Researcher: The target is an endospore appendages core domain-containing protein from Bacillaceae: MCGSQGSNLDCCCCPNRVVFQEKICGNLTGPLPVSGTTSFVAWVAPAVNDYFQGTFEIFNAGPAGTISAEVIDTSGTIFPIVATPGNSISVSVNNPASLTIISVPLGTSGTFCINLYKSIFA

The starting design is an antibody Fv, numbered sequentially along each chain: VH: QVQLQQSGPRLVRPSQTLSLTCAISGDSIDNPNQFWSWIRQSPSRGLEWLGRTNARNLGGNYYAVSVKSRITVNPDTSRNQFTLQLNSVTPEDTALYYCARQRLRGKFREALDYWGQGTLVTVSS VL: QSALTQPASVSGSPGQSITISCTGTSSDIGRFNSVSWYQQHPDKAPKVLLYDVSKRPSGVSSRFSGSKSGNTASLTISGLQAEDQADYHCSSLDIGTGFVFGGGTKLTVL

The two are predicted to dock like this:
């Protein structure tokens, strides 16, 4: 795509930025965390973290008990998710670093789903 | 001006329950922007974060794995205080225990910005 | 055994600058900008000096500064004074365990 080149920063040999979406889902079957652990780590960002946003959903399939989770961003801000039986709760977080499941009671099941977005040069 | 005032016994026998109280002034136990935490300190292990609670159950209770099977941290909104209960203690639980405010949101996020005066608890026969 | 590694002791003369390191992993210091530093004088509770790696609460001298690079955070104390003699602790959020402290550093002012 080489055309006329002005003084702007765009270069015909430089690829455009594109946004990639990634989706990650998994099952949650209580009890979680397993005995001898503090929590169940469902997702962690890579050390070189290009994910600028994510949307994190917890669905509680019931039949009873609540599912508790946390999303933490790179600054250390905690975004709690508490899903009651039969319901989904989602949060959208800038610069997400992790999703951790704090509790799934015995006899409770559900799912988590994560949509992640990063910018790369195409 | 936030102050945390601790109380509780200084001597506990092995196998019994250690129970400490932290009274809060200058803030509310049910402030949605705070966690309320317990920490202990010993020469062999240094500072050890034990766990936290939030009176509105935001983010659930979160306890260190070393004590998770034996610990409970309970808010008491009527008295504006929170308690530590540690069951089945052994001499290895001998330590200086602190309560502290741990910010959930706002300035000093995740820092322990106000600490109690400390309570030295000895576990022995 | 702490999750974050600090030197056991550091010493300096009045007026000098010293640096205390705090080394973790990609699950704590390398992941979050949540490093805090605490000063503890003998027989007293710890007091927060820095939070969010480098920010100072009101009333904390600008002689205290902080930084991090990769998995290592640093506390720098410039213009050492006798009252700076104390224990210094670092902390961070940690994936999986929640919250971790360093082993502590005893600063001696010569």
């Amino acid at each position: 795509m080489c055309g006329s080149q002005g003084s702007n920063l765009d270069c015909c040999c430089c690829p455009n930025r594109v946004v990639f979406q990634e989706k990650i889902c998994g099952n949650l079957t209580g009890p979680l965390p397993v005995s001898g652990t503090t929590s169940f780590v469902a997702w962690v960002a890579p050390a070189v973290n290009d994910y600028f946003q994510g949307t994190f959903e917890i669905f509680n399939a019931g039949p009873a008990g609540t599912i508790s989770a946390e999303v933490i961003d790179t600054s250390g801000t905690i975004f709690p998710i508490v899903a009651t039986p039969g319901n989904s709760i989602s949060v959208s977080v800038n610069n997400p670093a992790s999703l951790t499941i704090i509790s799934v009671p015995l006899g409770t099941s559900g799912t988590f789903c994560i949509n992640l977005y990063k910018s790369i040069f195409a | 001006q936030v102050q945390l005032q601790q109380s509780g016994p200084r001597l506990v026998r092995p196998s019994q329950t250690l129970s400490l109280t932290c009274a809060i002034s200058g803030d509310s136990i049910d402030n949605p922007n705070q966690f309320w935490s317990w920490i202990r300190q010993s020469p062999s292990r240094g500072l050890e974060w034990l766990g936290r609670t939030n009176a509105r159950n935001l983010g659930g209770n979160y306890y260190a794995v070393s004590v998770k099977s034996r610990i409970t941290v309970n808010p008491d909104t009527s008295r504006n205080q929170f308690t530590l209960q540690l069951n089945s203690v052994t001499p290895e639980d001998t330590a200086l225990y602190y309560c502290a405010r741990q910010r959930l949101r706002g300035k000093f996020r995740e820092a322990l910005d106000y600490w109690g005066q400390g309570t030295l608890v000895t576990v022995s026969s | 055994q702490s999750a974050l590694t600090q030197p056991a002791s550091v010493s300096g003369s009045p007026g000098q600058s010293i640096t205390i390191s705090c080394t973790g992993t990609s699950s704590d210091i390398g992941r979050f900008n949540s490093v805090s530093w605490y000063q503890q004088h003998p027989d007293k509770a710890p007091k927060v000096l820095l939070y969010d790696v480098s920010k100072r609460p009101s009333g904390v001298s600008s002689r205290f500064s902080g930084s991090k690079s990769g998995n290592t955070a640093s506390l720098t104390i410039s213009g050492l004074q006798a009252e700076d003699q104390a224990d210094y602790h670092c902390s961070s959020l940690d994936i999986g365990t929640g919250f971790v402290f360093g082993g502590g550093t005893k600063l001696t002012v010569l």

How does it sit?

Modeller: It lies across the target's strands and adjoining loops. Heavy Arg52 forms a salt bridge with target Glu70, while heavy Phe35, Leu104 and Glu110 gather around target Ile78. Light Phe32 and Leu93 cover target Ile72, and heavy Tyr62 and light Gly96 hydrogen-bond to target Ser39. All structures and binding effects here are computed, not measured, and may be mistaken.

Researcher: Characterise the effect of lysine in place of heavy Arg109, with alanine in place of light Ser34.

Modeller: Favourable: predicted binding improves greatly. The arginine hydrogen-bonds to target Ser75 and Thr77; the lysine bonds to the Ser75 backbone and lies along target Ser75 to Thr77, a turn its slimmer tip may suit. Light position 34 only grazes the target either way, and heavy Glu110 leaves target Ile78. Neither mutation can take sole credit, and this mutant becomes the parent.

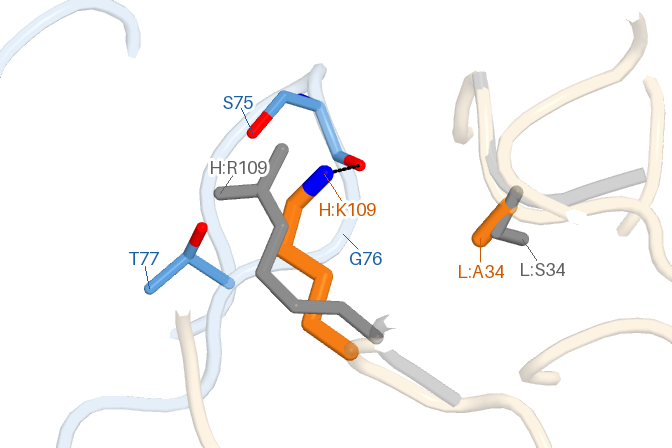
Heavy Arg109 to lysine and light Ser34 to alanine, with old side chains gray, new ones orange, and target Ser75, Gly76 and Thr77 blue. In every panel, a dashed line is a polar contact in that particular model; the text follows the consensus of the predictions, so the two can differ.

Researcher: Could tyrosine in place of heavy Gly60, with isoleucine in place of heavy Leu104, cost the binder some grip?

Modeller: No, the predicted grip tightens. Glycine hardly reaches the target, whereas tyrosine hydrogen-bonds to target Glu70 and rests against Pro80 and Ile102. Heavy Phe35 also reaches that proline. These gains plausibly outweigh the losses at heavy position 104: a backbone hydrogen bond with target Ile78 and contact with Pro80. Both mutations are kept.

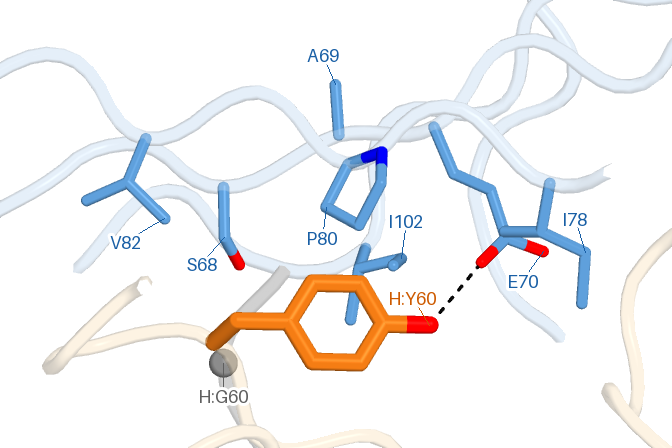
Heavy Gly60 to tyrosine, near target Glu70, Pro80 and Ile102.

Researcher: Could aspartate in place of light Phe32, with arginine in place of light Asn33, weaken the interaction?

Modeller: Yes, it is predicted to weaken sharply. In the parent, the phenylalanine covers target Ile72 and Ala97, and the asparagine shares a backbone hydrogen bond with target Thr74. The mutant cannot be placed reliably, but a carboxylate probably suits that nonpolar patch poorly.

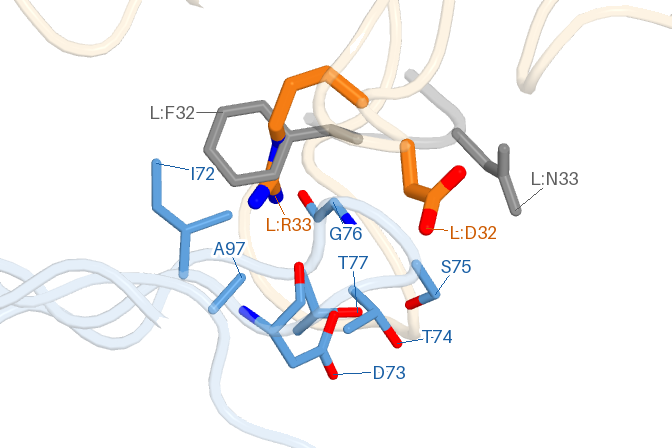
Light Phe32 to aspartate and Asn33 to arginine, laid onto the parent's pose near target Ile72, Thr74 and Ala97.

Researcher: True or false: with tyrosine in place of light Ala34 and lysine in place of light Leu93, the mutant binds less well than the parent.

Modeller: True, far less well in the prediction. The leucine sits against target Ile72, Gly76 and Ile78, and the alanine just brushes that glycine. No dependable arrangement emerges; a buried charge or a crowding ring could be responsible.

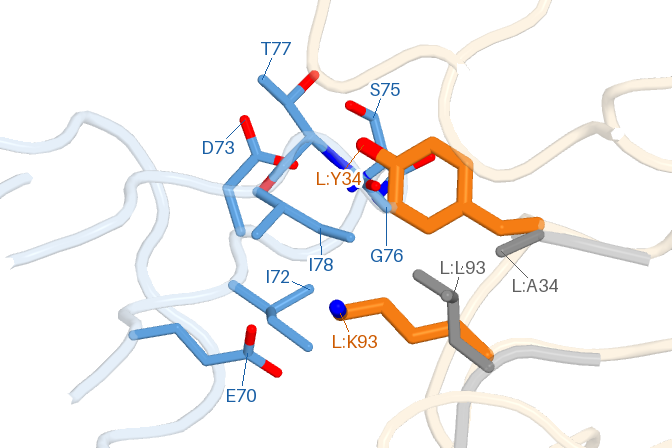
Light Leu93 to lysine and Ala34 to tyrosine, laid onto the parent's pose near target Ile72, Gly76 and Ile78.

Researcher: What is the effect of glycine in place of light Arg31, again with tyrosine in place of light Ala34?

Modeller: Unfavourable: modelled binding suffers badly. Glycine has no side chain to replace the arginine's hydrogen bond to the target Ala45 backbone. The mutant's placement is uncertain, and the recurring tyrosine is a suspect, though never tested alone.

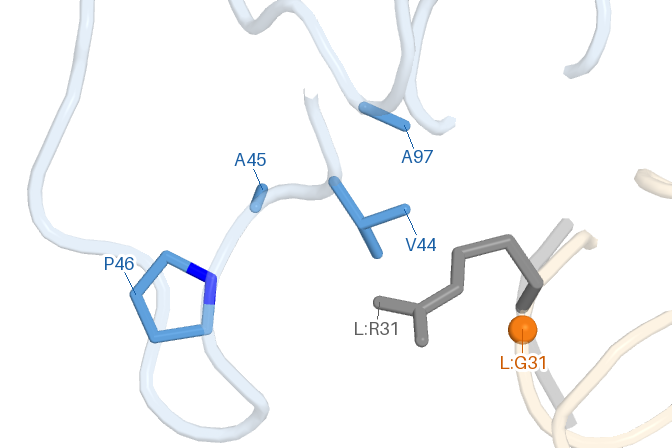
Light Arg31 to glycine, laid onto the parent's pose near target Val44 and Ala45.

Researcher: Could tyrosine in place of heavy Asn54, with alanine in place of light Gly96, loosen the grip?

Modeller: No, it is expected to tighten. The asparagine has no lasting contact, but the tyrosine leans on target Pro80. The alanine keeps glycine's backbone hydrogen bonds to target Ser39 and adds contact with Thr38. Either may help by covering more surface. Heavy Asn57 also reaches target Val82 and light Ile95 bonds to target Thr100, although light Asn33 loses its bond. Both mutations join the parent.

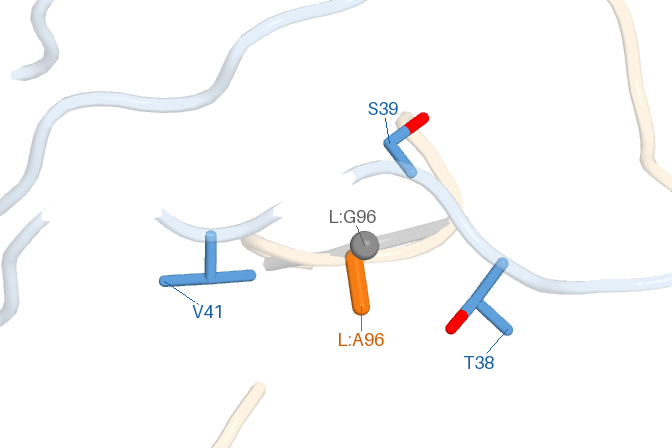
Light Gly96 to alanine, beside target Thr38, Ser39 and Val41.

Researcher: Could methionine in place of heavy Tyr54, with isoleucine in place of heavy Tyr60, weaken the interaction?

Modeller: Yes, a large weakening is predicted. Methionine only skims target Pro80, and isoleucine meets target Val82 instead of Glu70, Pro80 and Ile102. Flat aromatic faces often pack well against proline, which may be why hydrophobicity alone falls short.

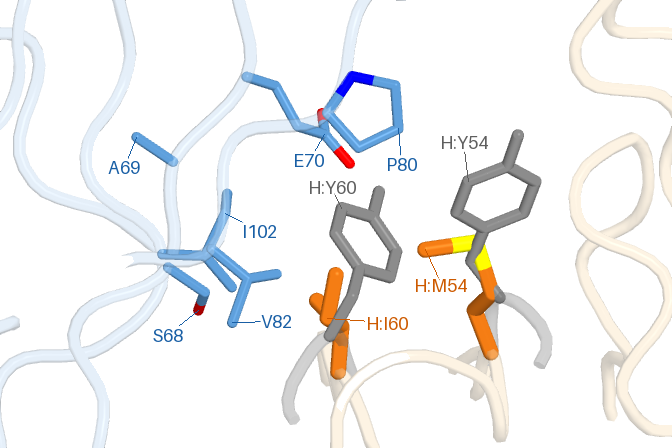
Heavy Tyr60 to isoleucine and Tyr54 to methionine, near target Glu70, Pro80 and Val82.

Researcher: True or false: alanine in place of heavy Arg52, with valine in place of light Arg31, leaves binding below the parent's.

Modeller: True, computed binding is weaker. Alanine cannot form the salt bridge to target Glu70, and valine gives up target Val44 and the Ala45 backbone bond. Heavy Tyr60 packs more widely, apparently without making up the loss.

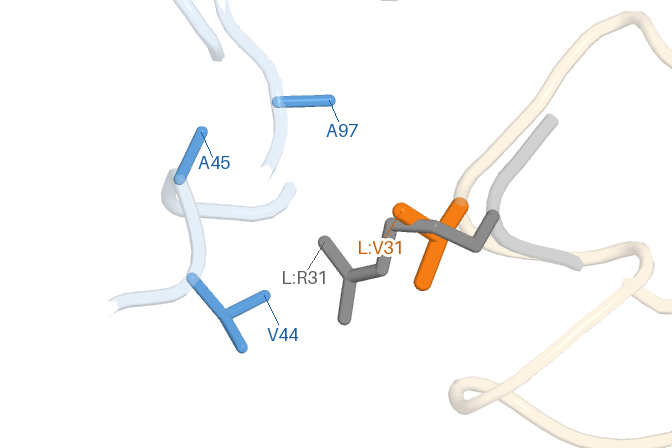
Light Arg31 to valine, near target Val44, Ala45 and Ala97.

Researcher: Characterise asparagine in place of heavy Phe35, with tryptophan in place of heavy Tyr60.

Modeller: Unfavourable: predicted binding drops steeply. Asparagine loses the phenylalanine's hold on target Ile78 and Pro80. Tryptophan touches both, but hydrogen-bonds to the target Ala69 backbone instead of Glu70, and heavy Tyr54 comes off the proline. The larger ring may unsettle the aromatic cluster.

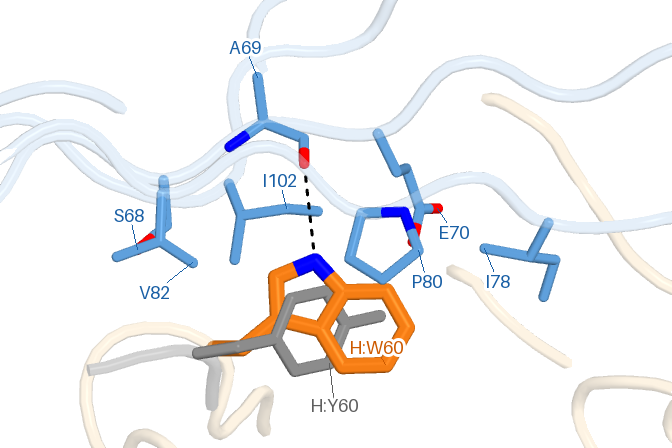
Heavy Tyr60 to tryptophan, near target Ala69, Glu70, Ile78 and Pro80.

Researcher: Could valine in place of heavy Arg52, with phenylalanine in place of light Leu93, cost some grip?

Modeller: Yes, the modelled grip loosens greatly. Valine offers no charge to target Glu70, and phenylalanine may be too bulky where leucine meets target Gly76 and Ile78. The mutant's own contacts are too uncertain to confirm this.

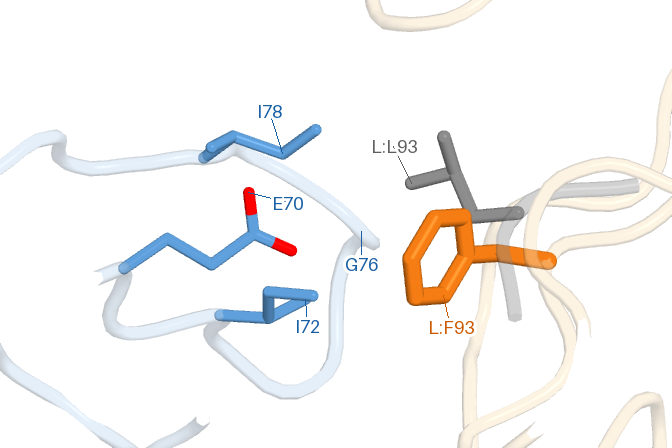
Light Leu93 to phenylalanine, near target Ile72, Gly76 and Ile78.

Researcher: Could glycine in place of heavy Arg52, with phenylalanine in place of heavy Tyr54, weaken the interaction?

Modeller: Yes, severely, by the prediction. The salt bridge to target Glu70 disappears, the new ring does not stay on target Pro80, and heavy Phe35 loses target Ile78 and Pro80. Every replacement of heavy Arg52 fares worse, suggesting its charge matters, though each comes with a second mutation.

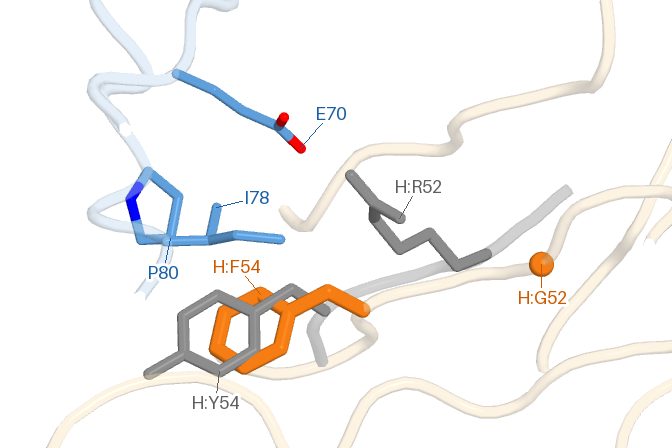
Heavy Arg52 to glycine and Tyr54 to phenylalanine, near target Glu70, Ile78 and Pro80.

Researcher: True or false: with alanine in place of heavy Tyr60 and leucine in place of heavy Ile104, the mutant no longer matches the parent.

Modeller: True, it is expected to bind far less well. Leucine regains its backbone bond with target Ile78 and its contact with Pro80, but alanine loses the tyrosine's hydrogen bond and packing. This nearly reverses the earlier pair and suggests the tyrosine is the more valuable member.

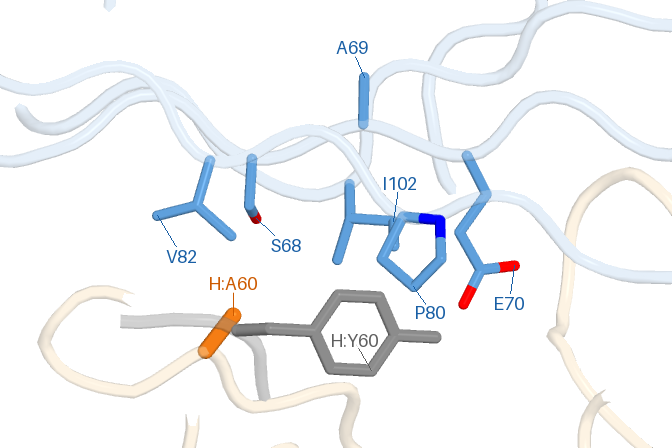
Heavy Tyr60 to alanine, near target Glu70, Pro80 and Ile102.

Researcher: What is the effect of isoleucine in place of light Asn33, with tyrosine in place of light Ile95?

Modeller: Unfavourable: computed binding suffers heavily. The new isoleucine reaches target Gly76, where asparagine only skirts the neighbouring loop. The tyrosine keeps target Val41 and adds Val44 and Ser98, but the backbone bond to target Thr100 goes, as does heavy Tyr62's bond to target Ser39. Those losses may contribute, but the contacts don't fully explain so large a drop.

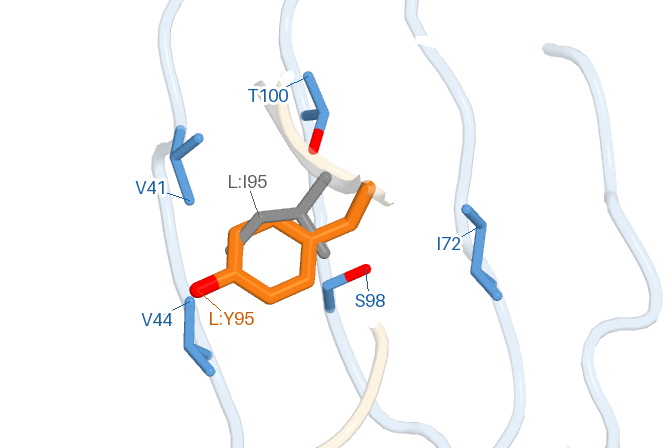
Light Ile95 to tyrosine, near target Val41, Val44, Ser98 and Thr100.

Researcher: Could aspartate in place of both heavy Asn57 and light Phe32 cost some grip?

Modeller: Yes, the predicted grip is far looser. In the parent, the asparagine touches target Val82 and the phenylalanine covers target Ile72, Gly76 and Ala97. No trustworthy pose emerges, but both charges would face largely nonpolar surface, probably shedding water with little in return.

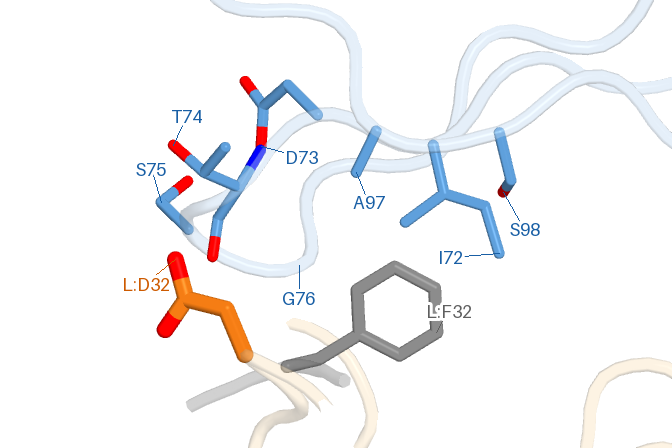
Light Phe32 to aspartate, laid onto the parent's pose near target Ile72, Gly76 and Ala97.

Researcher: Could tryptophan in place of heavy Tyr60, with methionine in place of light Arg31, weaken the interaction?

Modeller: Yes, it is modelled as much weaker. The mutations remove the groups that hydrogen-bond to target Glu70 and the Ala45 backbone. That is a plausible cause, though where this mutant sits is unresolved.

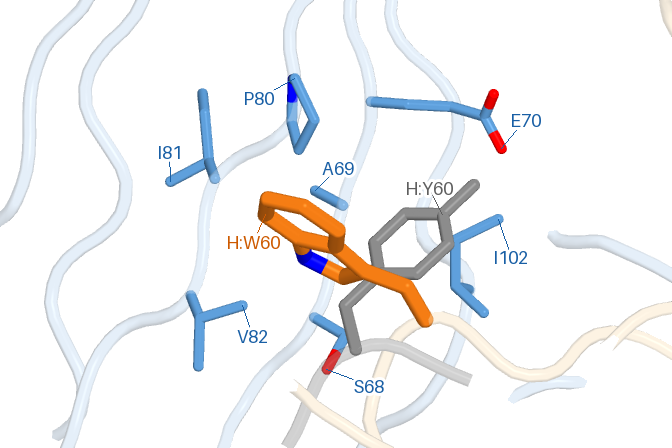
Heavy Tyr60 to tryptophan, near target Glu70, Pro80 and Val82.

Researcher: True or false: serine in place of light Asn33, with tyrosine in place of light Leu93, leaves binding below the parent's.

Modeller: True, predicted binding is far below it. The asparagine is peripheral, while the leucine nestles against target Gly76 and Ile78. As with lysine and phenylalanine there, the complex cannot be modelled with confidence, hinting that the site has little room for a longer or bulkier side chain.

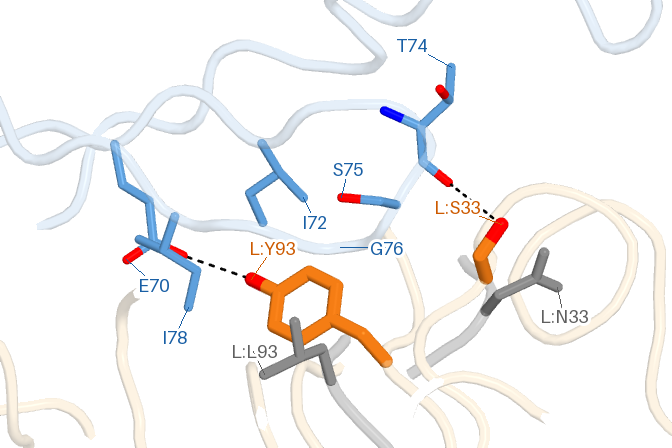
Light Leu93 to tyrosine and Asn33 to serine, near target Thr74, Gly76 and Ile78.

Researcher: Which design comes out best overall?

Modeller: The one carrying heavy Tyr54, Tyr60, Ile104 and Lys109 with light Ala34 and Ala96. It is predicted to bind far better than the start, with a confidently modelled interface: VH: QVQLQQSGPRLVRPSQTLSLTCAISGDSIDNPNQFWSWIRQSPSRGLEWLGRTYARNLGYNYYAVSVKSRITVNPDTSRNQFTLQLNSVTPEDTALYYCARQRIRGKFKEALDYWGQGTLVTVSS VL: QSALTQPASVSGSPGQSITISCTGTSSDIGRFNAVSWYQQHPDKAPKVLLYDVSKRPSGVSSRFSGSKSGNTASLTISGLQAEDQADYHCSSLDIATGFVFGGGTKLTVL

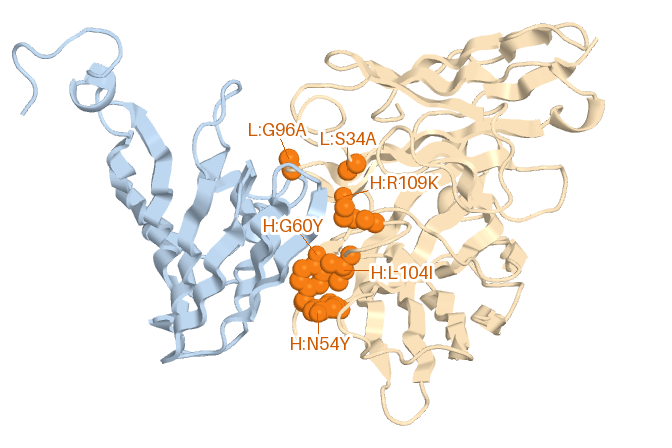
The final complex, with the target pale blue, the binder pale orange and side chains that differ from the start as orange spheres.

Researcher: What does this target want from a binder?

Modeller: The predictions favour aromatic rings around target Pro80, from heavy Phe35, Tyr54 and Tyr60, with target Glu70 met by that last tyrosine's hydroxyl and heavy Arg52's positive charge. They favour nonpolar cover over target Ile72, Gly76 and Ile78, from light Phe32 and a leucine-sized residue at light position 93. Around this core, heavy Lys109 and light Arg31 donate hydrogen bonds to the target backbone, while heavy Tyr62 and a small light Ala96 hold target Ser39.

They disfavour charge at light positions 32 and 93, rings at light 34, 93 and 95, and replacing heavy Arg52, heavy Tyr60 or light Arg31. Since the mutations come in pairs, each single-position preference remains an inference.